An arginine on a loop of the target sits between the two chains of this antibody Fv, contacted by both VH and VL. The target is a putative signal transduction protein from Planctomycetota.

Target sequence: MRKSVGELVKGRKTVIAKPGDSVLALCKRLRAANVGAAPVVKDGVLVGIFTERDLLKRVVAAGKNAKTLAVSKVMTKNPVTAIPRLTVLEGLGVMREHQCRHLPLVEDGKLLGIVSQRDIIHAILAMKEEEIEDLKQTLDLLPIEPGVG

Starting design: VH: EVQLQESGPSLVKPSQTLSLTCSVTGDTLPATLISWIRKFPGNKLEYMGYIYSEKLKGYHPSLKSRISITRDTSKNQYYLQLNSVTTEDTATYYCAREYGSYWGQGTSVTVSS VL: DIVLTQSPATLSVTPGDSVSLSCRASQSVSDYLHWYQQKSHESPRLLIKYASTLYSGIPSRFSGSGSGTDFTLSINSVETEDFGMYFCQQLYESIATFGGGTKLEIK

Folding the sequences together gives this model.
């Protein structure tokens, strides 16, 4: 079975930030949506990503005031992106290569969403669980012993 | 405004290596994937392969033993190498952004003695 | 390999006619199918993304439909600039494949 990273974000709302948003306001939105990152967009163009890791390293551990701090000051600029056709395994490989846990999905210059490492791992696990269940059902259909599997 | 331009020799002898360059300009967002595609005489298209990163690239199974796709990020250039060419490799060669959202002009390559 | 079969190979029409071009995949490609136009001495251009999404800058007389194995490109009221080759491409697998093309020509 083949699954793309684009399929994981289809129909999903994405928390999107502007460069001037305060860090605290953005964190409240991230908490409400139960997500760990937001792409940062200026005039329709992806300019960065703000993650829980950025919050930890560049805001809290740096002793900065999240209420007054603009996201653009502490975001990750020029983030690694992916096209939606990449498979979940390919997406995981990109995250490993670039040591990131979130990938904005961009195609033809347009932001389509964001996928997390957790999204990808859950999709891979679901695919493997389905494969195991299919094998169990095949074994249960053996013609010699109808009955309890 | 994105522009892709293929360059390289227009004539290559059989058994030699074909080397082509794709130069990408005007891209304000990171290009995440570049494809190489060729068009044979008779209007048949073949997807040759792609490069996303040094560790994430792929090749058409029929070409795997003799194709290499690489890149130089400092120059924003992408390279196609096809070893041991024959007359059947005569084609117009294109690079394309992603799977074909934007195509280069193409470069005609003839493989002949 | 996923094989894409385009039909007809050639379609002769008069400007103003409406036409449909077929692309059939040897196995399901979901909606991972693009349509391209290539005129003489030009590079291909993308018309339709993902079976049915009109690409930016393409006239609305072009449309796409289908999913799985059977796909259709429709041109409502063909114009003189529409004559040329049309290709479908599957991108369901990492290594894409193209159909053999349909030539749209003036009758």
């Amino acid at each position: 079975m083949r699954k793309s990273v684009g399929e994981l974000v289809k129909g999903r709302k994405t928390v999107i930030a502007k460069p001037g948003d305060s860090v605290l306001a953005l964190c409240k939105r991230l908490r409400a949506a139960n997500v760990g990152a937001a792409p940062v967009v200026k005039d329709g163009v992806l300019v960065g990503i703000f993650t829980e890791r950025d919050l930890l390293k560049r805001v809290v551990a740096a002793g900065k005031n999240a209420k007054t701090l603009a996201v653009s000051k502490v975001m990750t600029k020029n983030p690694v992106t992916a096209i939606p056709r990449l498979t979940v395994l390919e997406g995981l490989g990109v995250m490993r290569e670039h040591q990131c846990r979130h990938l904005p999905l961009v195609e033809d210059g347009k932001l389509l969403g964001i996928v997390s490492q957790r999204d990808i791992i859950h999709a891979i696990l679901a695919m493997k669980e389905e494969e195991i269940e299919d094998l169990k059902q095949t074994l249960d259909l053996l013609p010699i012993e109808p009955g309890v599997g | 405004e994105v522009q892709l331009q293929e360059s390289g020799p227009s004539l290559v002898k059989p058994s030699q290596t074909l080397s082509l360059t794709c130069s990408v300009t005007g891209d304000t967002l990171p290009a995440t994937l570049i494809s190489w595609i060729r068009k044979f005489p008779g209007n048949k298209l073949e997807y040759m392969g792609y490069i996303y990163s040094e560790k994430l690239k792929g090749y058409h199974p029929s070409l795997k033993s003799r194709i290499s796709i690489t890149r130089d990020t400092s120059k924003n250039q992408y390279y196609l190498q096809l070893n041991s060419v024959t007359t059947e490799d005569t084609a117009t060669y294109y690079c394309a952004r992603e799977y074909g959202s934007y195509w280069g002009q193409g470069t005609s390559v003839t493989v002949s003695s | 390999d996923i094989v894409l079969t385009q039909s007809p190979a050639t379609l002769s029409v008069t400007p103003g006619d409406s036409v449909s071009l077929s692309c059939r995949a040897s196995q399901s490609v979901s909606d991972y199918l693009h349509w391209y136009q290539q005129k003489s001495h030009e590079s291909p251009r993308l018309l339709i993304k993902y079976a049915s999404t009109l690409y930016s800058g393409i006239p609305s007389r072009f449309s796409g439909s289908g999913s799985g194995t059977d796909f259709t490109l429709s041109i409502n009221s063909v114009e003189t600039e529409d004559f040329g080759m049309y290709f479908c491409q599957q991108l369901y697998e990492s290594i894409a494949t193209f159909g053999g093309g349909t030539k749209l020509e003036i009758k």

That arginine is Arg85. Nearby lie the hydrophobic Ile83, Leu86 and Val94 and the acidic Glu107 and Asp108. Numbering is sequential along each chain; binder residues are marked VH or VL, and unmarked residues are the target's. All structures and outcomes here are computed predictions about the interface, not measurements.

## Variant 1: VH T32N

VH T32N, in CDR-H1, is predicted to make little difference. The threonine has no steady target contact, while asparagine hydrogen-bonds to Thr81, apparently to little benefit. The starting design remains the running best.

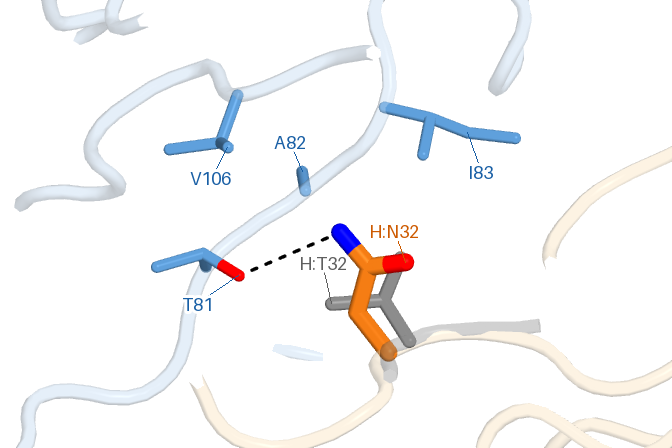
VH T32N near Thr81 and Val106, with the old side chain gray, the new one orange and target residues blue. Each close-up shows one of several predicted models, with close polar atoms joined by dashes; the discussion ignores those that don't recur across predictions.

## Variant 2: VH A31L and T32N

Together, VH A31L and T32N are predicted to boost binding. Neither original residue holds a steady contact. VH Leu31 now rests against Val80 and His98, VH Asn32 finds no lasting partner, and VH Tyr99 loses its hydrogen bond to Arg85. Since T32N alone changes little, the leucine's added hydrophobic contact probably explains the gain. Both replacements carry forward.

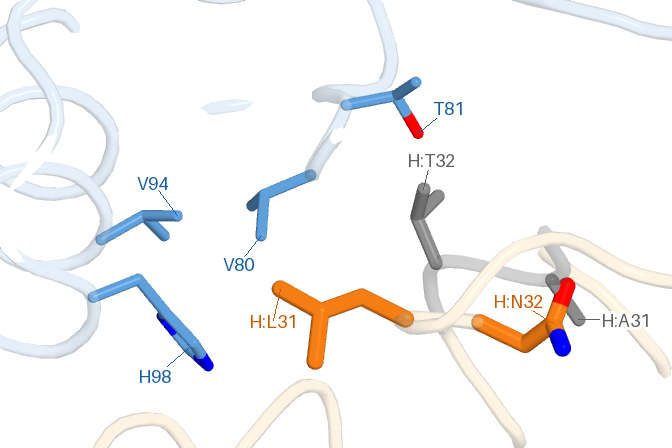
VH A31L and T32N near Val80, Thr81 and His98, with the old binder laid onto the new pose.

## Variant 3: VH E98I

VH E98I, in CDR-H3, is expected to hurt badly. The glutamate lies against Ile83 and Glu107, close to the like charges of Glu107 and Asp108. Isoleucine removes that repulsion but only grazes Arg85. A branched, nonpolar side chain seems ill suited to this polar spot.

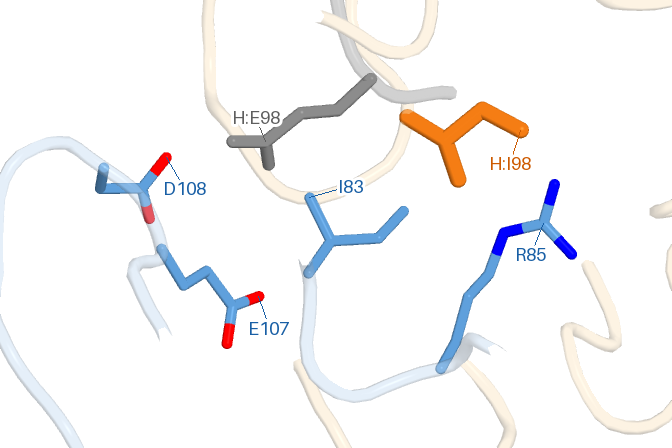
VH E98I with Ile83, Arg85, Glu107 and Asp108.

## Variant 4: VL Y50F

With VL Y50F, in CDR-L2, the design is expected to be a much weaker binder. Tyrosine contacts Arg85 and Glu107 and hydrogen-bonds to the latter; phenylalanine scarcely reaches Glu107. Only a hydroxyl separates the two, so its bond probably holds the ring in place.

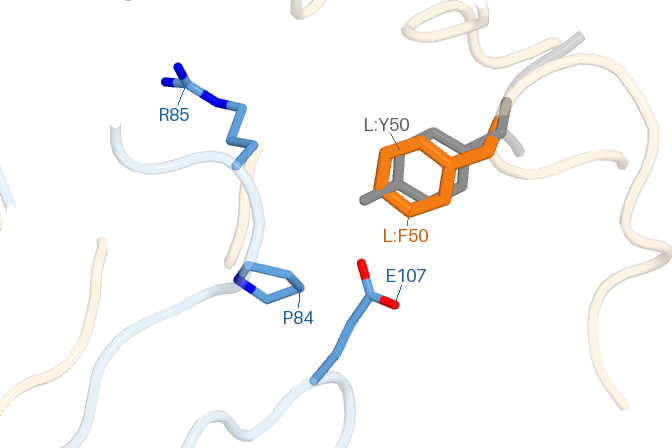
VL Y50F with Pro84, Arg85 and Glu107.

## Variant 5: VH E98D and VL Y55A

The pair VH E98D and VL Y55A is predicted to be tolerated, without gain. The shorter aspartate gives up the glutamate's packing and just brushes Ile83 and Asp108. In CDR-L2, alanine loses the tyrosine's contact with Asp108. A new hydrogen bond from VL Ser94 to Arg85 may compensate. Neither replacement is kept.

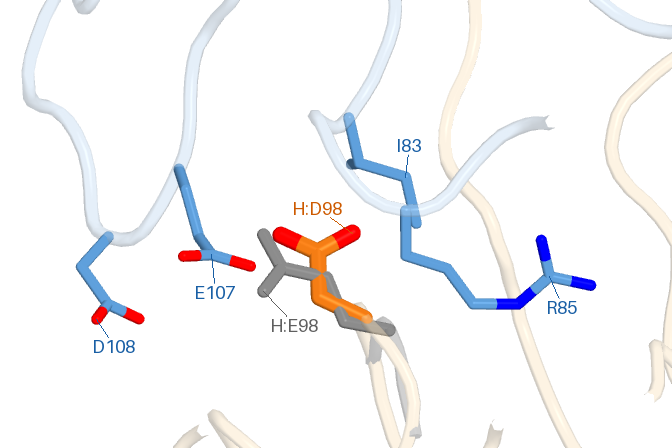
VH E98D with Ile83, Arg85, Glu107 and Asp108.

## Variant 6: VH Y52H and S53T

VH Y52H and S53T, in CDR-H2, are expected to help. Histidine retains the tyrosine's hydrogen bond to the Thr81 backbone and its contact with Leu86, trading Val94 for Ala82. Threonine keeps the serine's bond to Glu97 and, with its extra methyl, also meets Val94 and His98. The VH Lys55 backbone gains a bond to Glu97, though VL Ser94 loses one to Glu90. The pair may fit the helix more closely, but neither replacement can be credited alone. This becomes the running best.

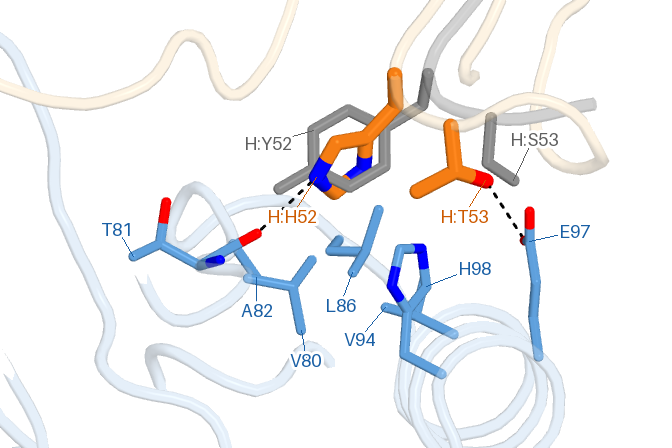
VH Y52H and S53T with Thr81, Ala82, Leu86, Val94, Glu97 and His98.

## Variant 7: VH N32Q and VL Y32S

Combining VH N32Q with VL Y32S is predicted to diminish binding sharply. In the running best, VH Asn32 hydrogen-bonds to the Val106 backbone, while VL Tyr32, in CDR-L1, lies against Arg2 and Arg85 and bonds to Ser4 and Glu7. Neither new residue keeps a steady contact. The missing ring looks costly, although the effects are not separated.

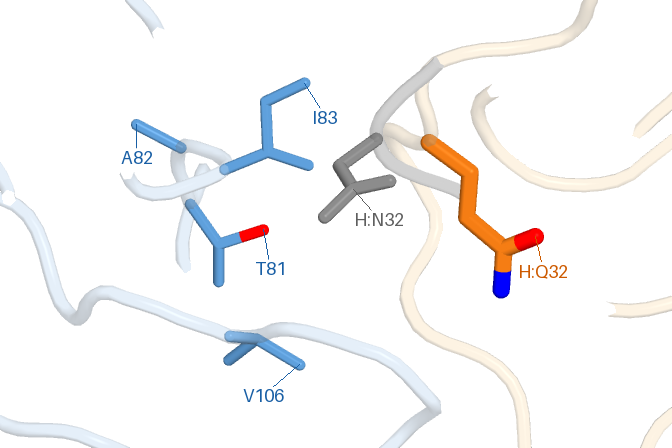
VH N32Q with Thr81, Ile83 and Val106.

## Variant 8: VL L91I and S94R

In CDR-L3, VL L91I and S94R are predicted to be damaging. Isoleucine preserves the leucine's packing and backbone bond with Arg85. Where serine only skims Arg85 and Glu90, arginine forms a salt bridge with Glu90 but also approaches the positive Arg2. Repulsion may outweigh the bridge, though the isoleucine could share the blame.

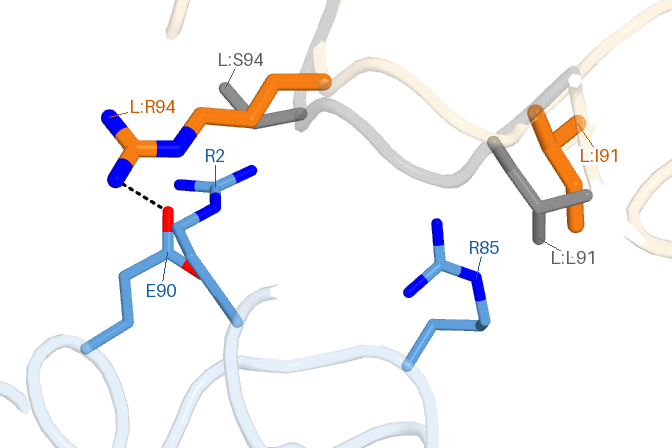
VL L91I and S94R with Arg2, Arg85 and Glu90.

## Variant 9: VL Y32W

VL Y32W is expected to neither help nor hurt. Tryptophan gives up the tyrosine's contact with Arg2 and its hydrogen bonds to Ser4 and Glu7, yet lies against Ser4 and Arg85. Another aromatic ring can apparently stand in without those bonds. The tyrosine stays.

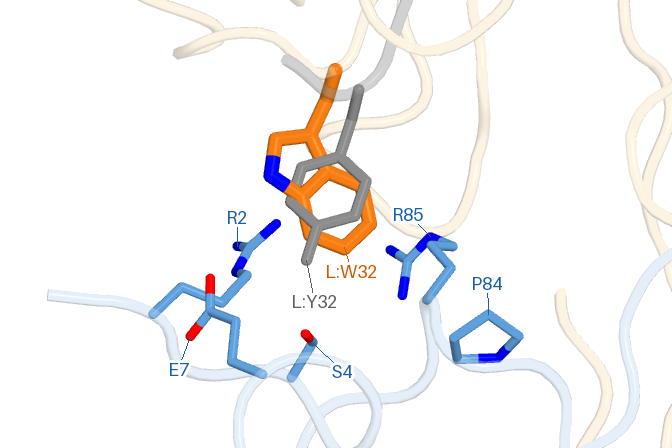
VL Y32W with Arg2, Ser4, Glu7 and Arg85.

## Variant 10: VL E93D

Predicted binding is about the same with VL E93D, in CDR-L3. Both acids make only glancing contact with Arg85, so shortening the side chain probably has little to disturb. The running best stands.

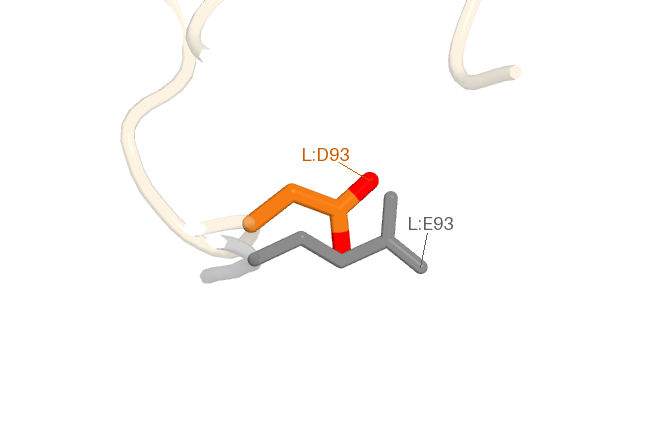
VL E93D, with no target residue close enough to be drawn.

## Variant 11: VH Y50W

VH Y50W, in CDR-H2, is expected to give a weaker binder. Either ring hardly touches Glu90, so direct contacts do not explain the loss. The extra bulk may shift other residues: VH His52 moves from Ala82 to Val94, and VL Tyr32 leaves Arg85.

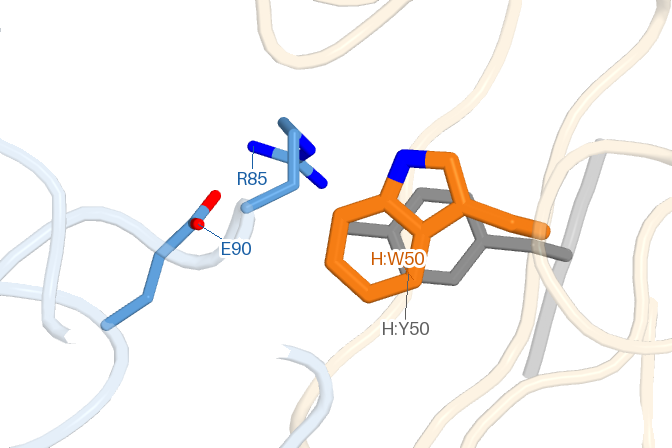
VH Y50W with Arg85 and Glu90.

## Variant 12: VH L56S and VL Y32K

VH L56S with VL Y32K is predicted to be highly damaging. In CDR-H2, the leucine rests on Glu90, whereas serine merely brushes Val94 and Glu97. Lysine retains none of the tyrosine's contacts. VH His52 also leaves Leu86, and VH Thr53 leaves Val94. Packing is lost on both chains, and either replacement could be responsible.

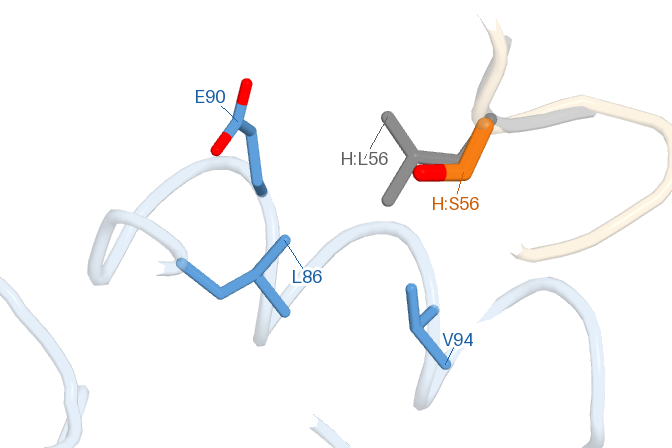
VH L56S with Leu86, Glu90 and Val94.

## Variant 13: VH N32V

VH N32V is predicted to be tolerated, with no advantage. Valine cannot make the asparagine's hydrogen bond to the Val106 backbone and finds no steady contact, suggesting that this bond is dispensable. The asparagine stays.

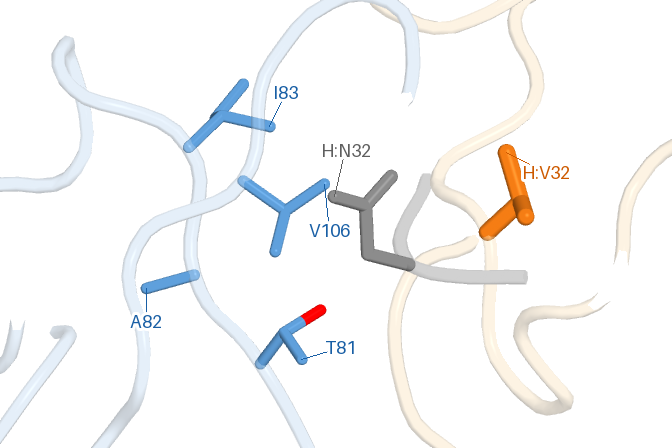
VH N32V with Thr81, Ile83 and Val106.

## Variant 14: VL Y32R

VL Y32R is expected to hurt. Arginine only grazes Glu7, losing the tyrosine's packing and hydrogen bonds, and VL Tyr92 loses its backbone bond to Arg2. Set beside the tolerated tryptophan, this suggests that the space by Arg2 and Arg85 suits an aromatic ring better than a flexible, positive side chain.

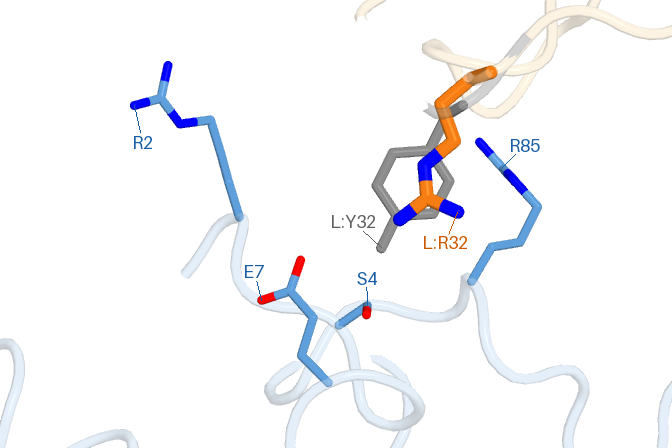
VL Y32R with Arg2, Ser4, Glu7 and Arg85.

## Variant 15: VL Y55R

VL Y55R is predicted to be advantageous. Arginine keeps the tyrosine's contact with Asp108 and adds a salt bridge to it. Elsewhere, VH Asn32 and the VH Leu31 backbone gain hydrogen bonds to Thr81, while VL Lys49 loses its bridge to Glu107. With alanine tolerated here in variant 5, the benefit probably comes from charge pairing more than bulk. The arginine joins the running best.

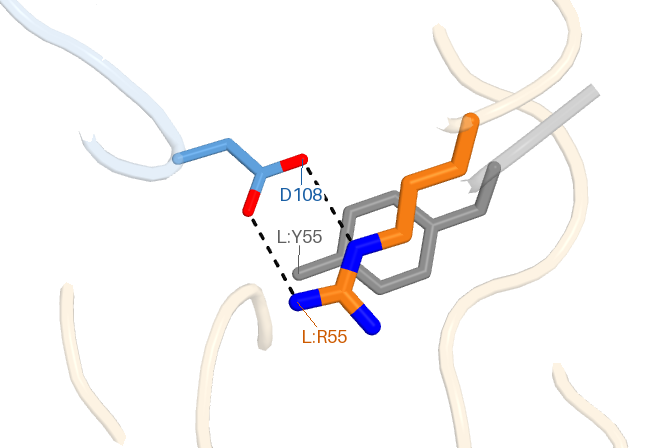
VL Y55R beside Asp108.

## Variant 16: VH N32Y and E54Y

A much weaker binder is expected from VH N32Y with E54Y. The CDR-H1 tyrosine loses the asparagine's bonds to Thr81 and Val106, and the VH Leu31 backbone loses a bond to Thr81. The CDR-H2 tyrosine keeps the glutamate's backbone bond to Glu97. Since valine is tolerated at VH 32, ring bulk may matter more than the asparagine's lost bonds, but either replacement could contribute.

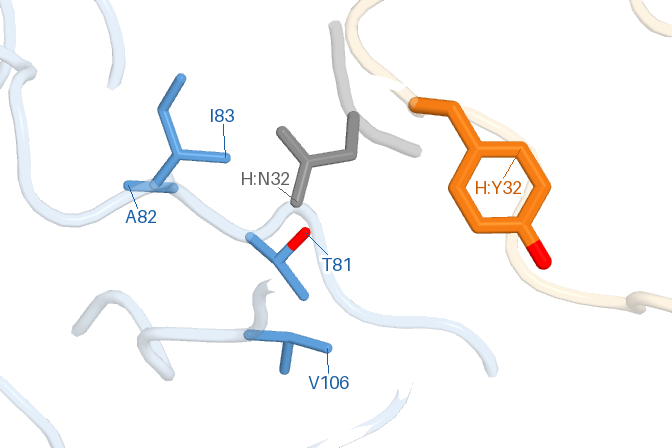
VH N32Y with Thr81, Ile83 and Val106.

## Variant 17: VH Y99D

VH Y99D, in CDR-H3, is predicted to diminish binding greatly. Tyrosine lies against Ile83 and Arg85; aspartate instead contacts Glu107 and hydrogen-bonds to the Asp108 backbone. VH Glu98 gains a salt bridge with Arg85, but this seemingly cannot offset losing the ring and placing another acid beside an acidic patch.

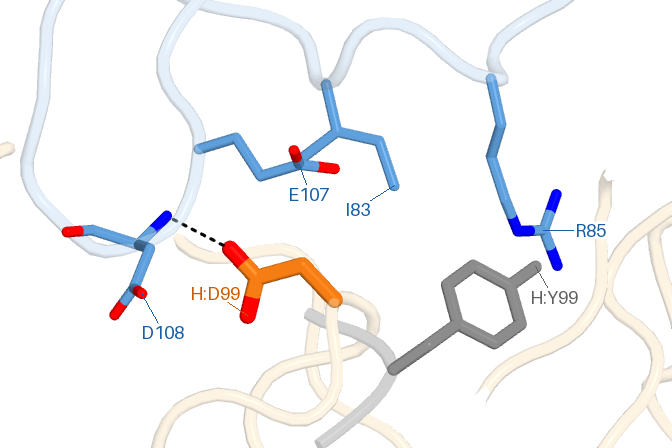
VH Y99D with Ile83, Arg85, Glu107 and Asp108.

## The final design

The best design overall is variant 15, carrying VH A31L, T32N, Y52H and S53T with VL Y55R. It is expected to be a much stronger binder than the start, and its interface is modelled with confidence.

Final design: VH: EVQLQESGPSLVKPSQTLSLTCSVTGDTLPLNLISWIRKFPGNKLEYMGYIHTEKLKGYHPSLKSRISITRDTSKNQYYLQLNSVTTEDTATYYCAREYGSYWGQGTSVTVSS VL: DIVLTQSPATLSVTPGDSVSLSCRASQSVSDYLHWYQQKSHESPRLLIKYASTLRSGIPSRFSGSGSGTDFTLSINSVETEDFGMYFCQQLYESIATFGGGTKLEIK

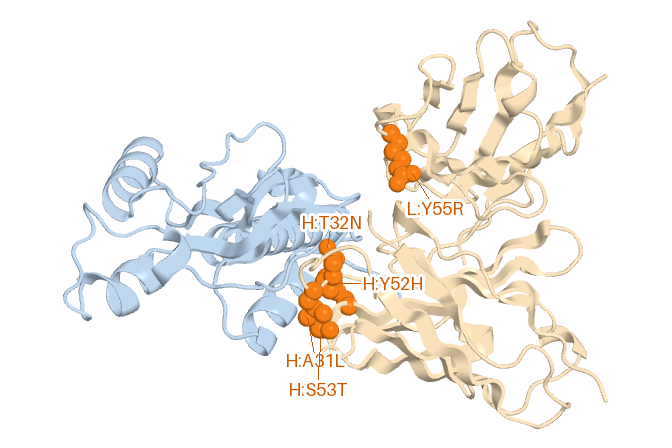
The whole final complex, with the target pale blue, the binder pale orange and side chains that differ from the start as orange spheres.

## What the target wants

The predictions favor aromatic rings around Arg85: tyrosine at VH 99, which also covers Ile83, and tyrosine or tryptophan at VL 32. At the acidic patch, they favor the hydroxyl of VL Tyr50 for Glu107 and arginine at VL 55 for Asp108. VH 98 accepts glutamate or, in the pair tested, aspartate. Leucine at VH 31 suits Val80, and the VH His52 and Thr53 pair suits the surface from Thr81 to His98. VH 32 tolerates threonine, asparagine or valine.

The predictions disfavor aspartate at VH 99, isoleucine at VH 98, phenylalanine at VL 50 and tryptophan at VH 50. Positive side chains near Arg2 also look best avoided, as, less certainly, do larger residues at VH 32.